The target was 7,8-dihydroneopterin aldolase from Gemella.

Target sequence: METKLFIDGLEVFSNHGLFAEEKKLGQKFIFDIECLVDYSRAIVSDEMVDSVSYADIADVIYKTSIENTFNLLERLAGEVVKNIFNTFPEVKEIKLAINKPAAPIKYHFKECGVKLLITRKEYESL

Starting minibinder sequence: NSIRKFFYKIFGDNKDYLIFHLKKQIDSVTFGIRTLADIGDDKAKKEIKEWKKILKELEELLEEVKNR

Predicted starting complex, target first:
């Protein structure tokens, strides 16, 4: 049995960006996260101690985004990965997407951003 | 106006790009104001006043571009 937690479309207003105007103006960032967590026991026990709270995962993402100002979404993604793995030892793998809907690029687009998939073992070898 | 300069610097005088990206930024700032309103302390209330000024500038620029 493979068990995962997820949040799609977590919206956080932050000041990440390469342009000084982005850092001053800020913009909305949208996080999609999927965490591999063995909560197979919680399926039967109905106990929160046998799982991980997706509310707590959302709090870590929120704090990571508002407490930092990065140039690159890749750097933000790395810090989110770091803070999730360090806060929740039960998390074995993270799939993360960060969407930047107001990205100041001279094109029309539906979505743009960064995506990563990383295991805890891969993170620990960085 | 630094907002006006930034948008024209990135998007030029392209009406469609300016409208598209101004709408994106307005949505972002509107969301940011809502988040601060949920916090609700005196610091957040002061910040909301500043962000509402920025929102008004963005909305005025959008309307100006639409009317060209």
């Amino acid at each position: 049995m493979e068990t995962k937690l997820f949040i799609d479309g977590l919206e956080v207003f932050s000041n990440h960006g390469l342009f000084a105007e982005e850092k001053k103006l800020g913009q909305k960032f949208i996080f999609d996260i999927e965490c591999l967590v063995d909560y197979s026991r919680a399926i039967v026990s109905d106990e929160m101690v046998d799982s991980v709270s997706y509310a707590d995962i959302a709090d870590v993402i929120y704090k990571t985004s508002i407490e930092n100002t990065f140039n690159l979404l890749e750097r933000l993604a790395g810090e989110v990965v770091k803070n999730i793995f360090n806060t929740f030892p039960e998390v074995k793998e993270i799939k993360l997407a960060i969407n930047k809907p107001a990205a100041p690029i001279k094109y029309h687009f539906k979505e743009c951003g960064v995506k990563l998939l990383i295991t805890r073992k891969e993170y620990e070898s960085l | 106006n630094s907002i006006r300069k930034f948008f024209y610097k990135i998007f030029g005088d392209n009406k469609d790009y300016l409208i598209f990206h101004l709408k994106k930024q307005i949505d972002s700032v509107t969301f940011g104001i809502r988040t601060l309103a949920d916090i609700g302390d005196d610091k957040a209330k002061k910040e909301i006043k500043e962000w509402k000024k920025i929102l008004k500038e963005l909305e005025e620029l959008l309307e100006e571009v639409k009317n060209r």

All structures and binding effects were computed rather than measured, and they may be mistaken.

The K24→R mutant looked, in prediction, like a better binder than the starting design. On binder helix 2, K24 had rested against target P101 and A102. Arginine kept that packing and added hydrogen bonds to the backbone of target P101, F109 and K110, a likely source of the gain. Binder K9 also formed a salt bridge with target E21. This mutant became the working design.

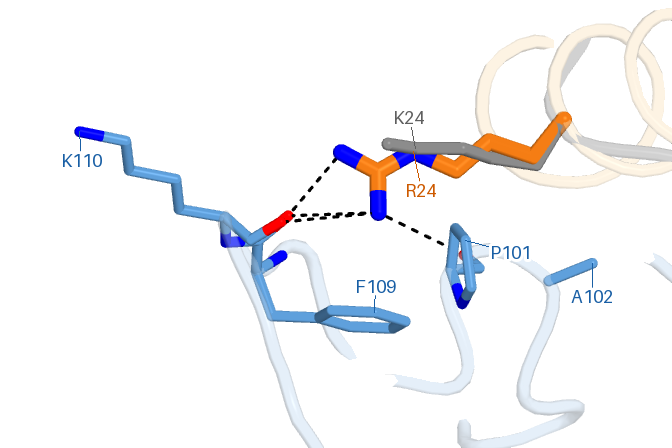
K24→R, with the old side chain in gray, the new one in orange and target P101, A102, F109 and K110 in blue. Dashes in these pictures mark polar contacts in a single prediction; the text counts only contacts that most of the models share.

Once R24→Y was in the sequence, predicted affinity was far lower than for the working design. Tyrosine still lay against target P101 and A102, but the backbone hydrogen bonds disappeared, as did the salt bridge from binder K9. A rigid ring probably could not reach the loop's carbonyls as a flexible donor could. R24 was retained.

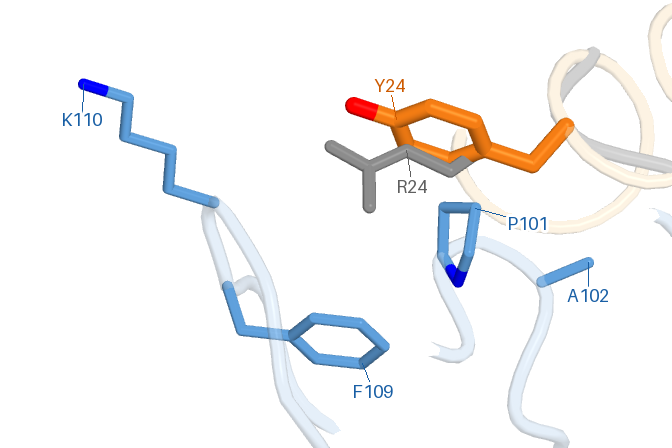
R24→Y beside target P101, A102, F109 and K110.

The next swap modeled was F6→K, and it appeared to impair binding severely. On binder helix 1, F6 had packed against target F19, E21 and P104, whereas lysine touched only E21. Binder I3 lost target L25, and the K9 salt bridge broke. A charged chain was apparently a poor substitute for a ring on this largely nonpolar patch, and F6 stayed.

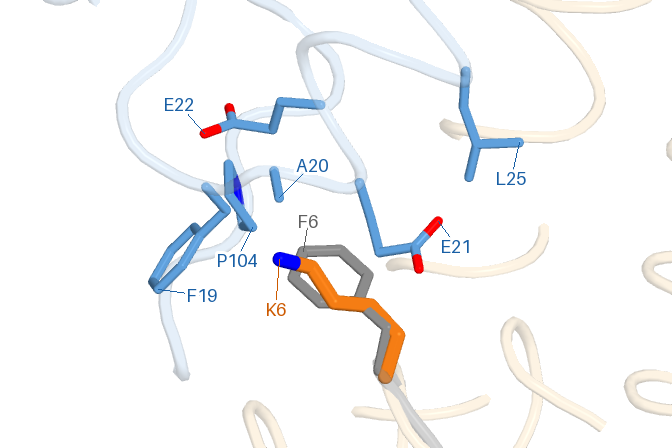
F6→K among target F19, E21, L25 and P104.

For the mutant combining I3→M, F6→I and F20→Q, the prediction was much weaker binding. In the working design, I3 had touched target L25, F6 the F19 and P104 patch, and F20, on helix 2, target H108 and F109. The mutant could not be placed reliably on the target, so its contacts were unknown and no single swap could be blamed. None was kept.

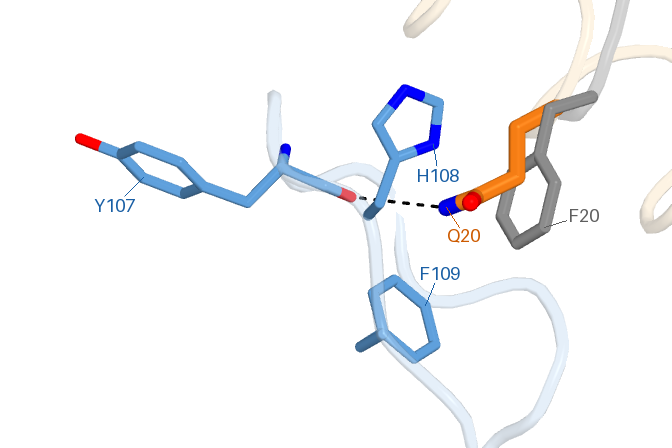
F20→Q beside target Y107, H108 and F109.

F20→M seemed to diminish predicted affinity. Methionine covered target H108 and F109 as phenylalanine had, while binder R24 lost its packing against target P101 and binder S28 reached target F13. These modest shifts did not clearly explain the decline. The working design was unchanged.

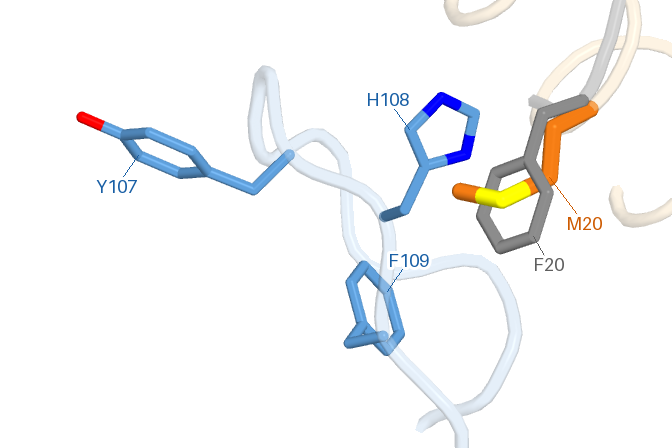
F20→M with target Y107, H108 and F109.

The mutant carrying S2→T, F6→R and F11→N looked like a far worse binder in the calculations. On helix 1, S2 had only grazed target K24, but F6 had covered target F19 and P104, and F11 had lain along target P104, I105 and K106. No dependable bound arrangement emerged. Replacing both rings with polar groups plausibly removed a hydrophobic anchor, although the effects could not be separated. The swaps were discarded.

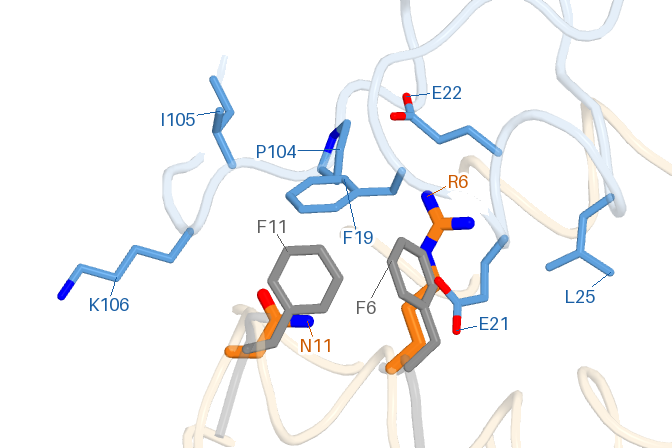
F6→R and F11→N near target F19, E21, P104, I105 and K106.

With F6→L, D16→L and I54→K in the sequence, computed affinity was much lower. Binder L6 kept target E21 but lost F19 and P104. Position 16 on helix 2 still only brushed target H108, while K54 on helix 3 settled against target L25, as did binder Q25. The resemblance to F6→K suggested that even a nonpolar replacement needed the ring's reach, though this swap was not isolated. The mutant was set aside.

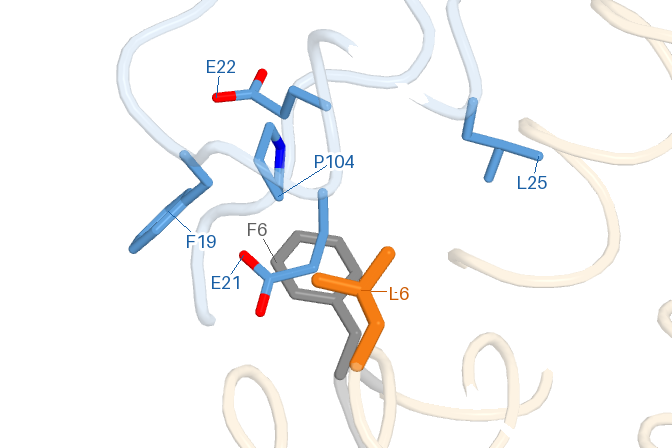
F6→L among target F19, E21, L25 and P104.

Modeled next was G32→H, which appeared to enhance binding greatly. Lacking a side chain, G32 on binder helix 2 had scarcely met target F13. Histidine packed against that ring, and binder S28 and Q25 gained contact with target F13 and L25, respectively. Fuller coverage of the aromatic surface probably accounted for the improvement. This mutant became the working design.

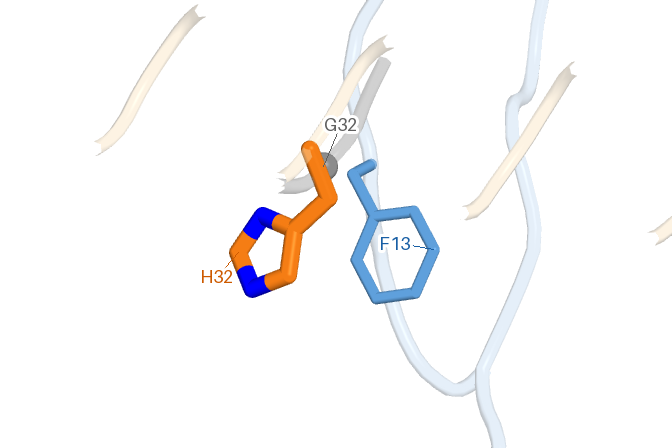
G32→H beside target F13.

For I10→L, Y17→E and D27→L together, the prediction was far poorer binding. On helix 1, L10 held target F19 but lost P104. On helix 2, E17 still touched target Y107 and hydrogen-bonded to H108, but gave up tyrosine's packing against K106 and H108. Uncharged binder L27 forfeited the salt bridge to target K28. Binder F6 and H21 also lost target P104 and F109, respectively. Any of these losses could have contributed, and the swaps were dropped.

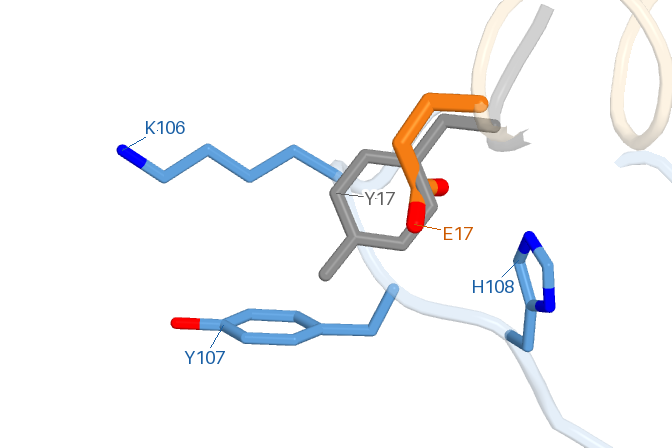
Y17→E alongside target K106, Y107 and H108.

S2→W, D16→S and F20→D jointly seemed to enhance predicted affinity. Where S2 had made no lasting contact, tryptophan spread over target E21, K24 and L25. Binder S16 and D20 both hydrogen-bonded to target H108. D20 lacked the old ring's contact with target F109, but binder R24 shifted its packing there from target P101, and binder I10 reached target I105. Added burial, polar pairing with the imidazole or both may have helped. All three swaps entered the working design.

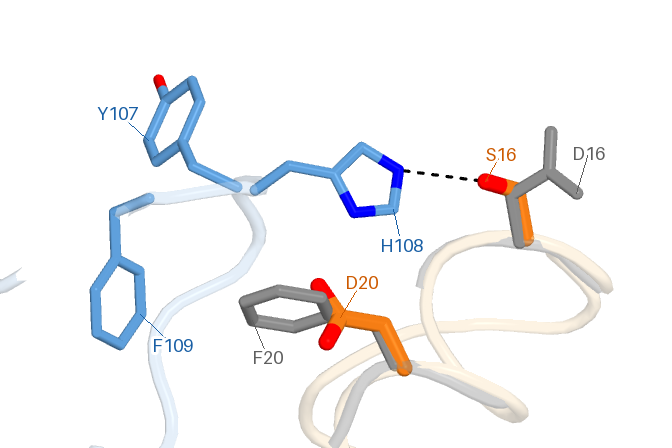
F20→D and D16→S near target Y107, H108 and F109.

The Y17→T, R24→S and S28→E mutant looked, as computed, like a much worse binder. T17 kept only target K106, and S24 lost the bonds to the backbone of target P101 and F109. On the same helix, E28 held target K28 but exchanged F13 and Q27 for A102. Among other shifts, the salt bridge from binder K9 vanished. Serine was probably too short to reach the loop, though it could not be blamed alone. None of the swaps was carried forward.

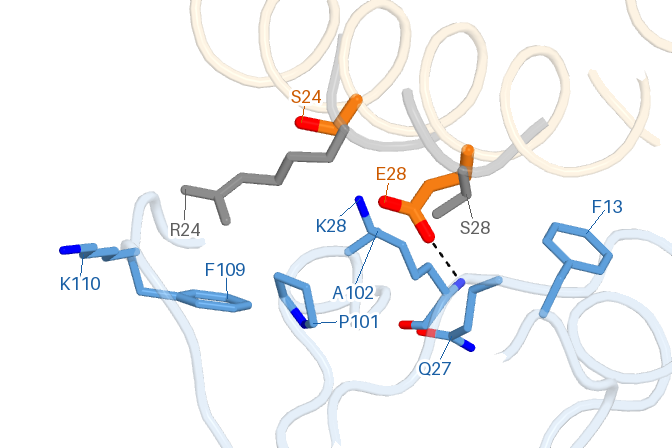
S28→E and R24→S with target F13, Q27, K28, P101, A102 and F109.

Once I10→V was in place, expected affinity was about unchanged. The smaller side chain lost target I105 but still met F19 and P104, and binder K9 gained contact with target F19. The I105 contact thus seemed dispensable here. The working design kept I10.

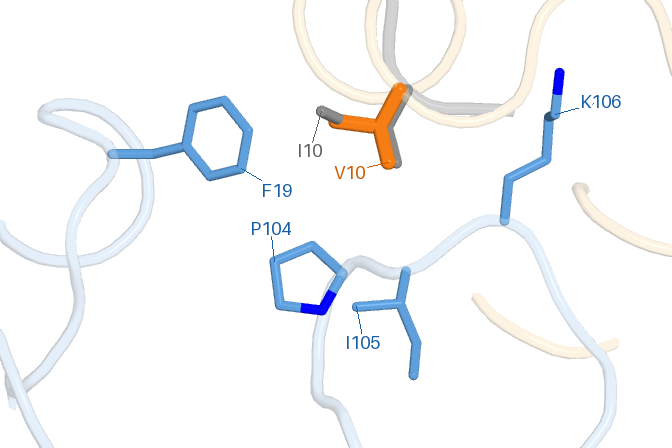
I10→V beside target F19, P104, I105 and K106.

The swaps modeled in this case were N1→G, Y17→L and K66→L, and they appeared to leave binding essentially unaffected. Binder positions 1, at the N-terminus, and 66, on helix 3, had no persistent target contact before or after. Leucine lay along target K106, Y107 and H108 as tyrosine had, suggesting that nonpolar bulk sufficed at position 17. The swaps were not adopted.

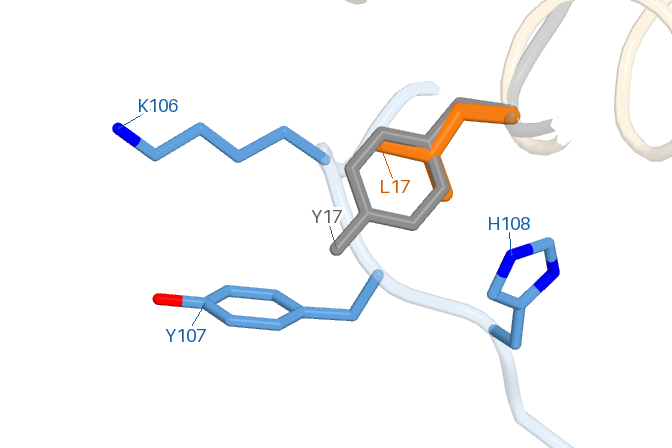
Y17→L alongside target K106, Y107 and H108.

For F31→L, the prediction was roughly equal binding. On binder helix 2, leucine preserved the packing against target E11, V12, F13 and K28, so these strand residues apparently did not require an aromatic partner. F31 remained in the working design.

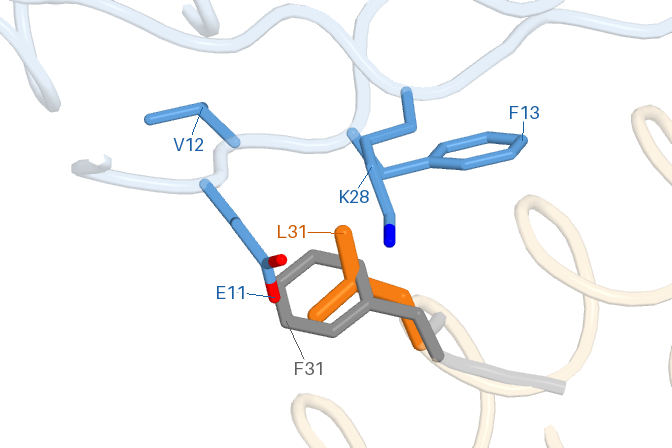
F31→L with target E11, V12, F13 and K28.

W51→M seemed to leave predicted affinity intact. From binder helix 3, tryptophan had spanned target F13 and L25, while methionine reached only F13. Binder I3 and F6 picked up target L25, which may have compensated. W51 was kept.

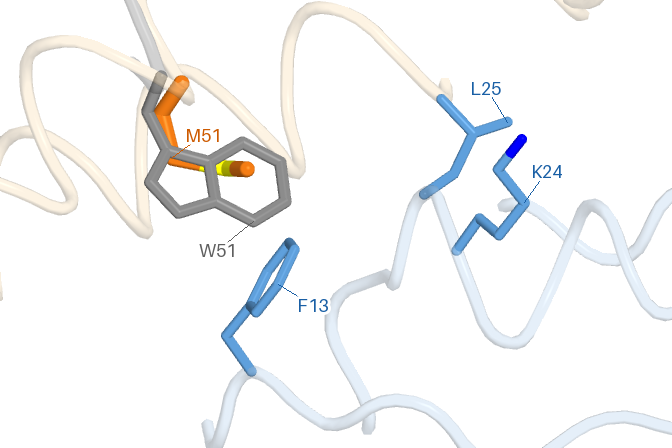
W51→M near target F13, K24 and L25.

The mutant with Y17→L, S28→D and H32→G looked like a worse binder in prediction. L17 preserved the tyrosine's contacts, and D28 still engaged target Q27 and K28, but positions 28 and 32 both stopped packing against target F13. Since Y17→L had been tolerated and G32→H favorable, uncovering F13 was the likeliest cause. The working design stood.

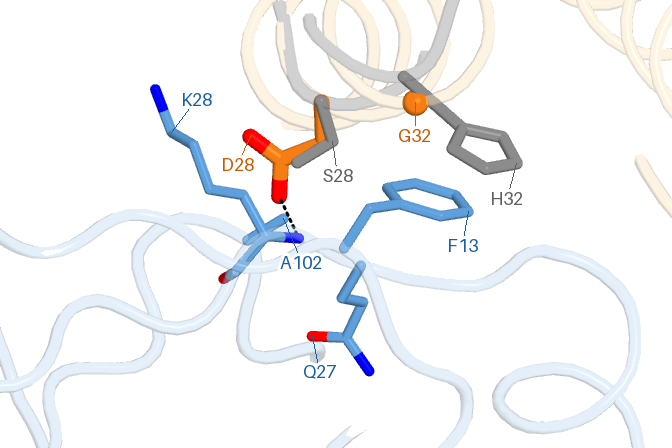
S28→D and H32→G with target F13, Q27, K28 and A102.

With R24→K in the sequence, computed affinity was about the same. Unlike K24 in the starting design, this lysine hydrogen-bonded to the backbone of target P101 and F109, while packing against P101 and A102. Those bonds therefore seemed to matter more than which basic residue supplied them. R24 was retained.

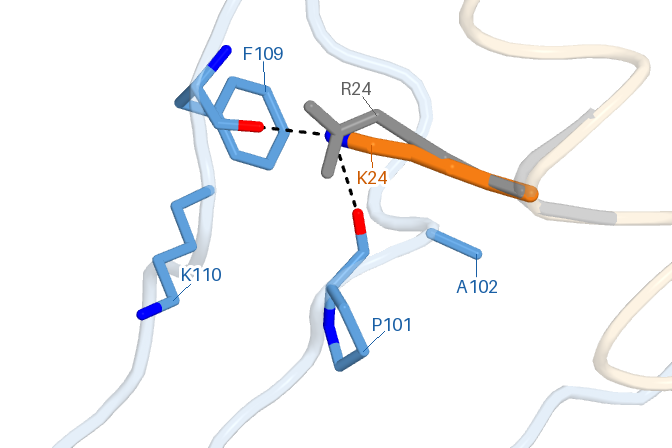
R24→K beside target P101, A102, F109 and K110.

The best design overall carried S2→W, D16→S, F20→D, K24→R and G32→H. It was predicted to bind far better than the starting design, and its interface was modeled with confidence.

Final sequence: NWIRKFFYKIFGDNKSYLIDHLKRQIDSVTFHIRTLADIGDDKAKKEIKEWKKILKELEELLEEVKNR

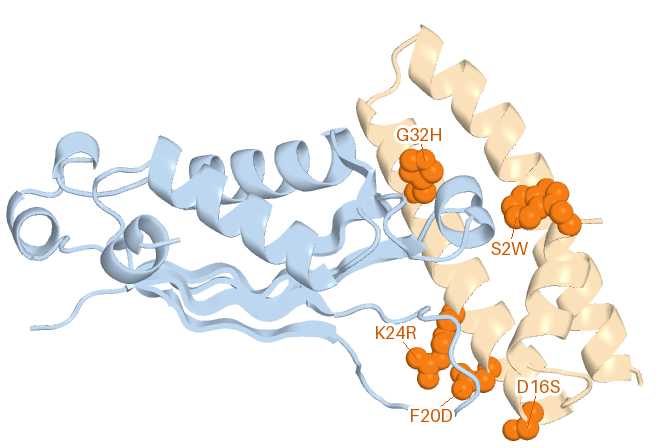
The final complex, with the target in pale blue, the binder in pale orange and side chains that differ from the start as orange spheres.

On binder helix 1, the predictions favored hydrophobic coverage of target F19 and P104, supplied by F6, I10 and F11, with valine tolerated at position 10. On helix 2, they favored a long, flexible hydrogen-bond donor at position 24 for the backbone of target P101 and F109, and histidine at position 32 against target F13. Tryptophan at position 2 and small polar residues at 16 and 20, the latter pair facing target H108, were favored as a group. Binder H21, Q25 and S28 also bonded to the target backbone, and K9 and D27 paired with target E21 and K28, although none was varied alone.

Binder positions 17, 31 and 51 accepted sizable nonaromatic, nonpolar side chains. The predictions disfavored tyrosine at 24, methionine at 20, glycine at 32 and every mutant that replaced F6, as well as combinations that shortened residue 24 to serine or gave up loop packing together with the salt bridge to target K28.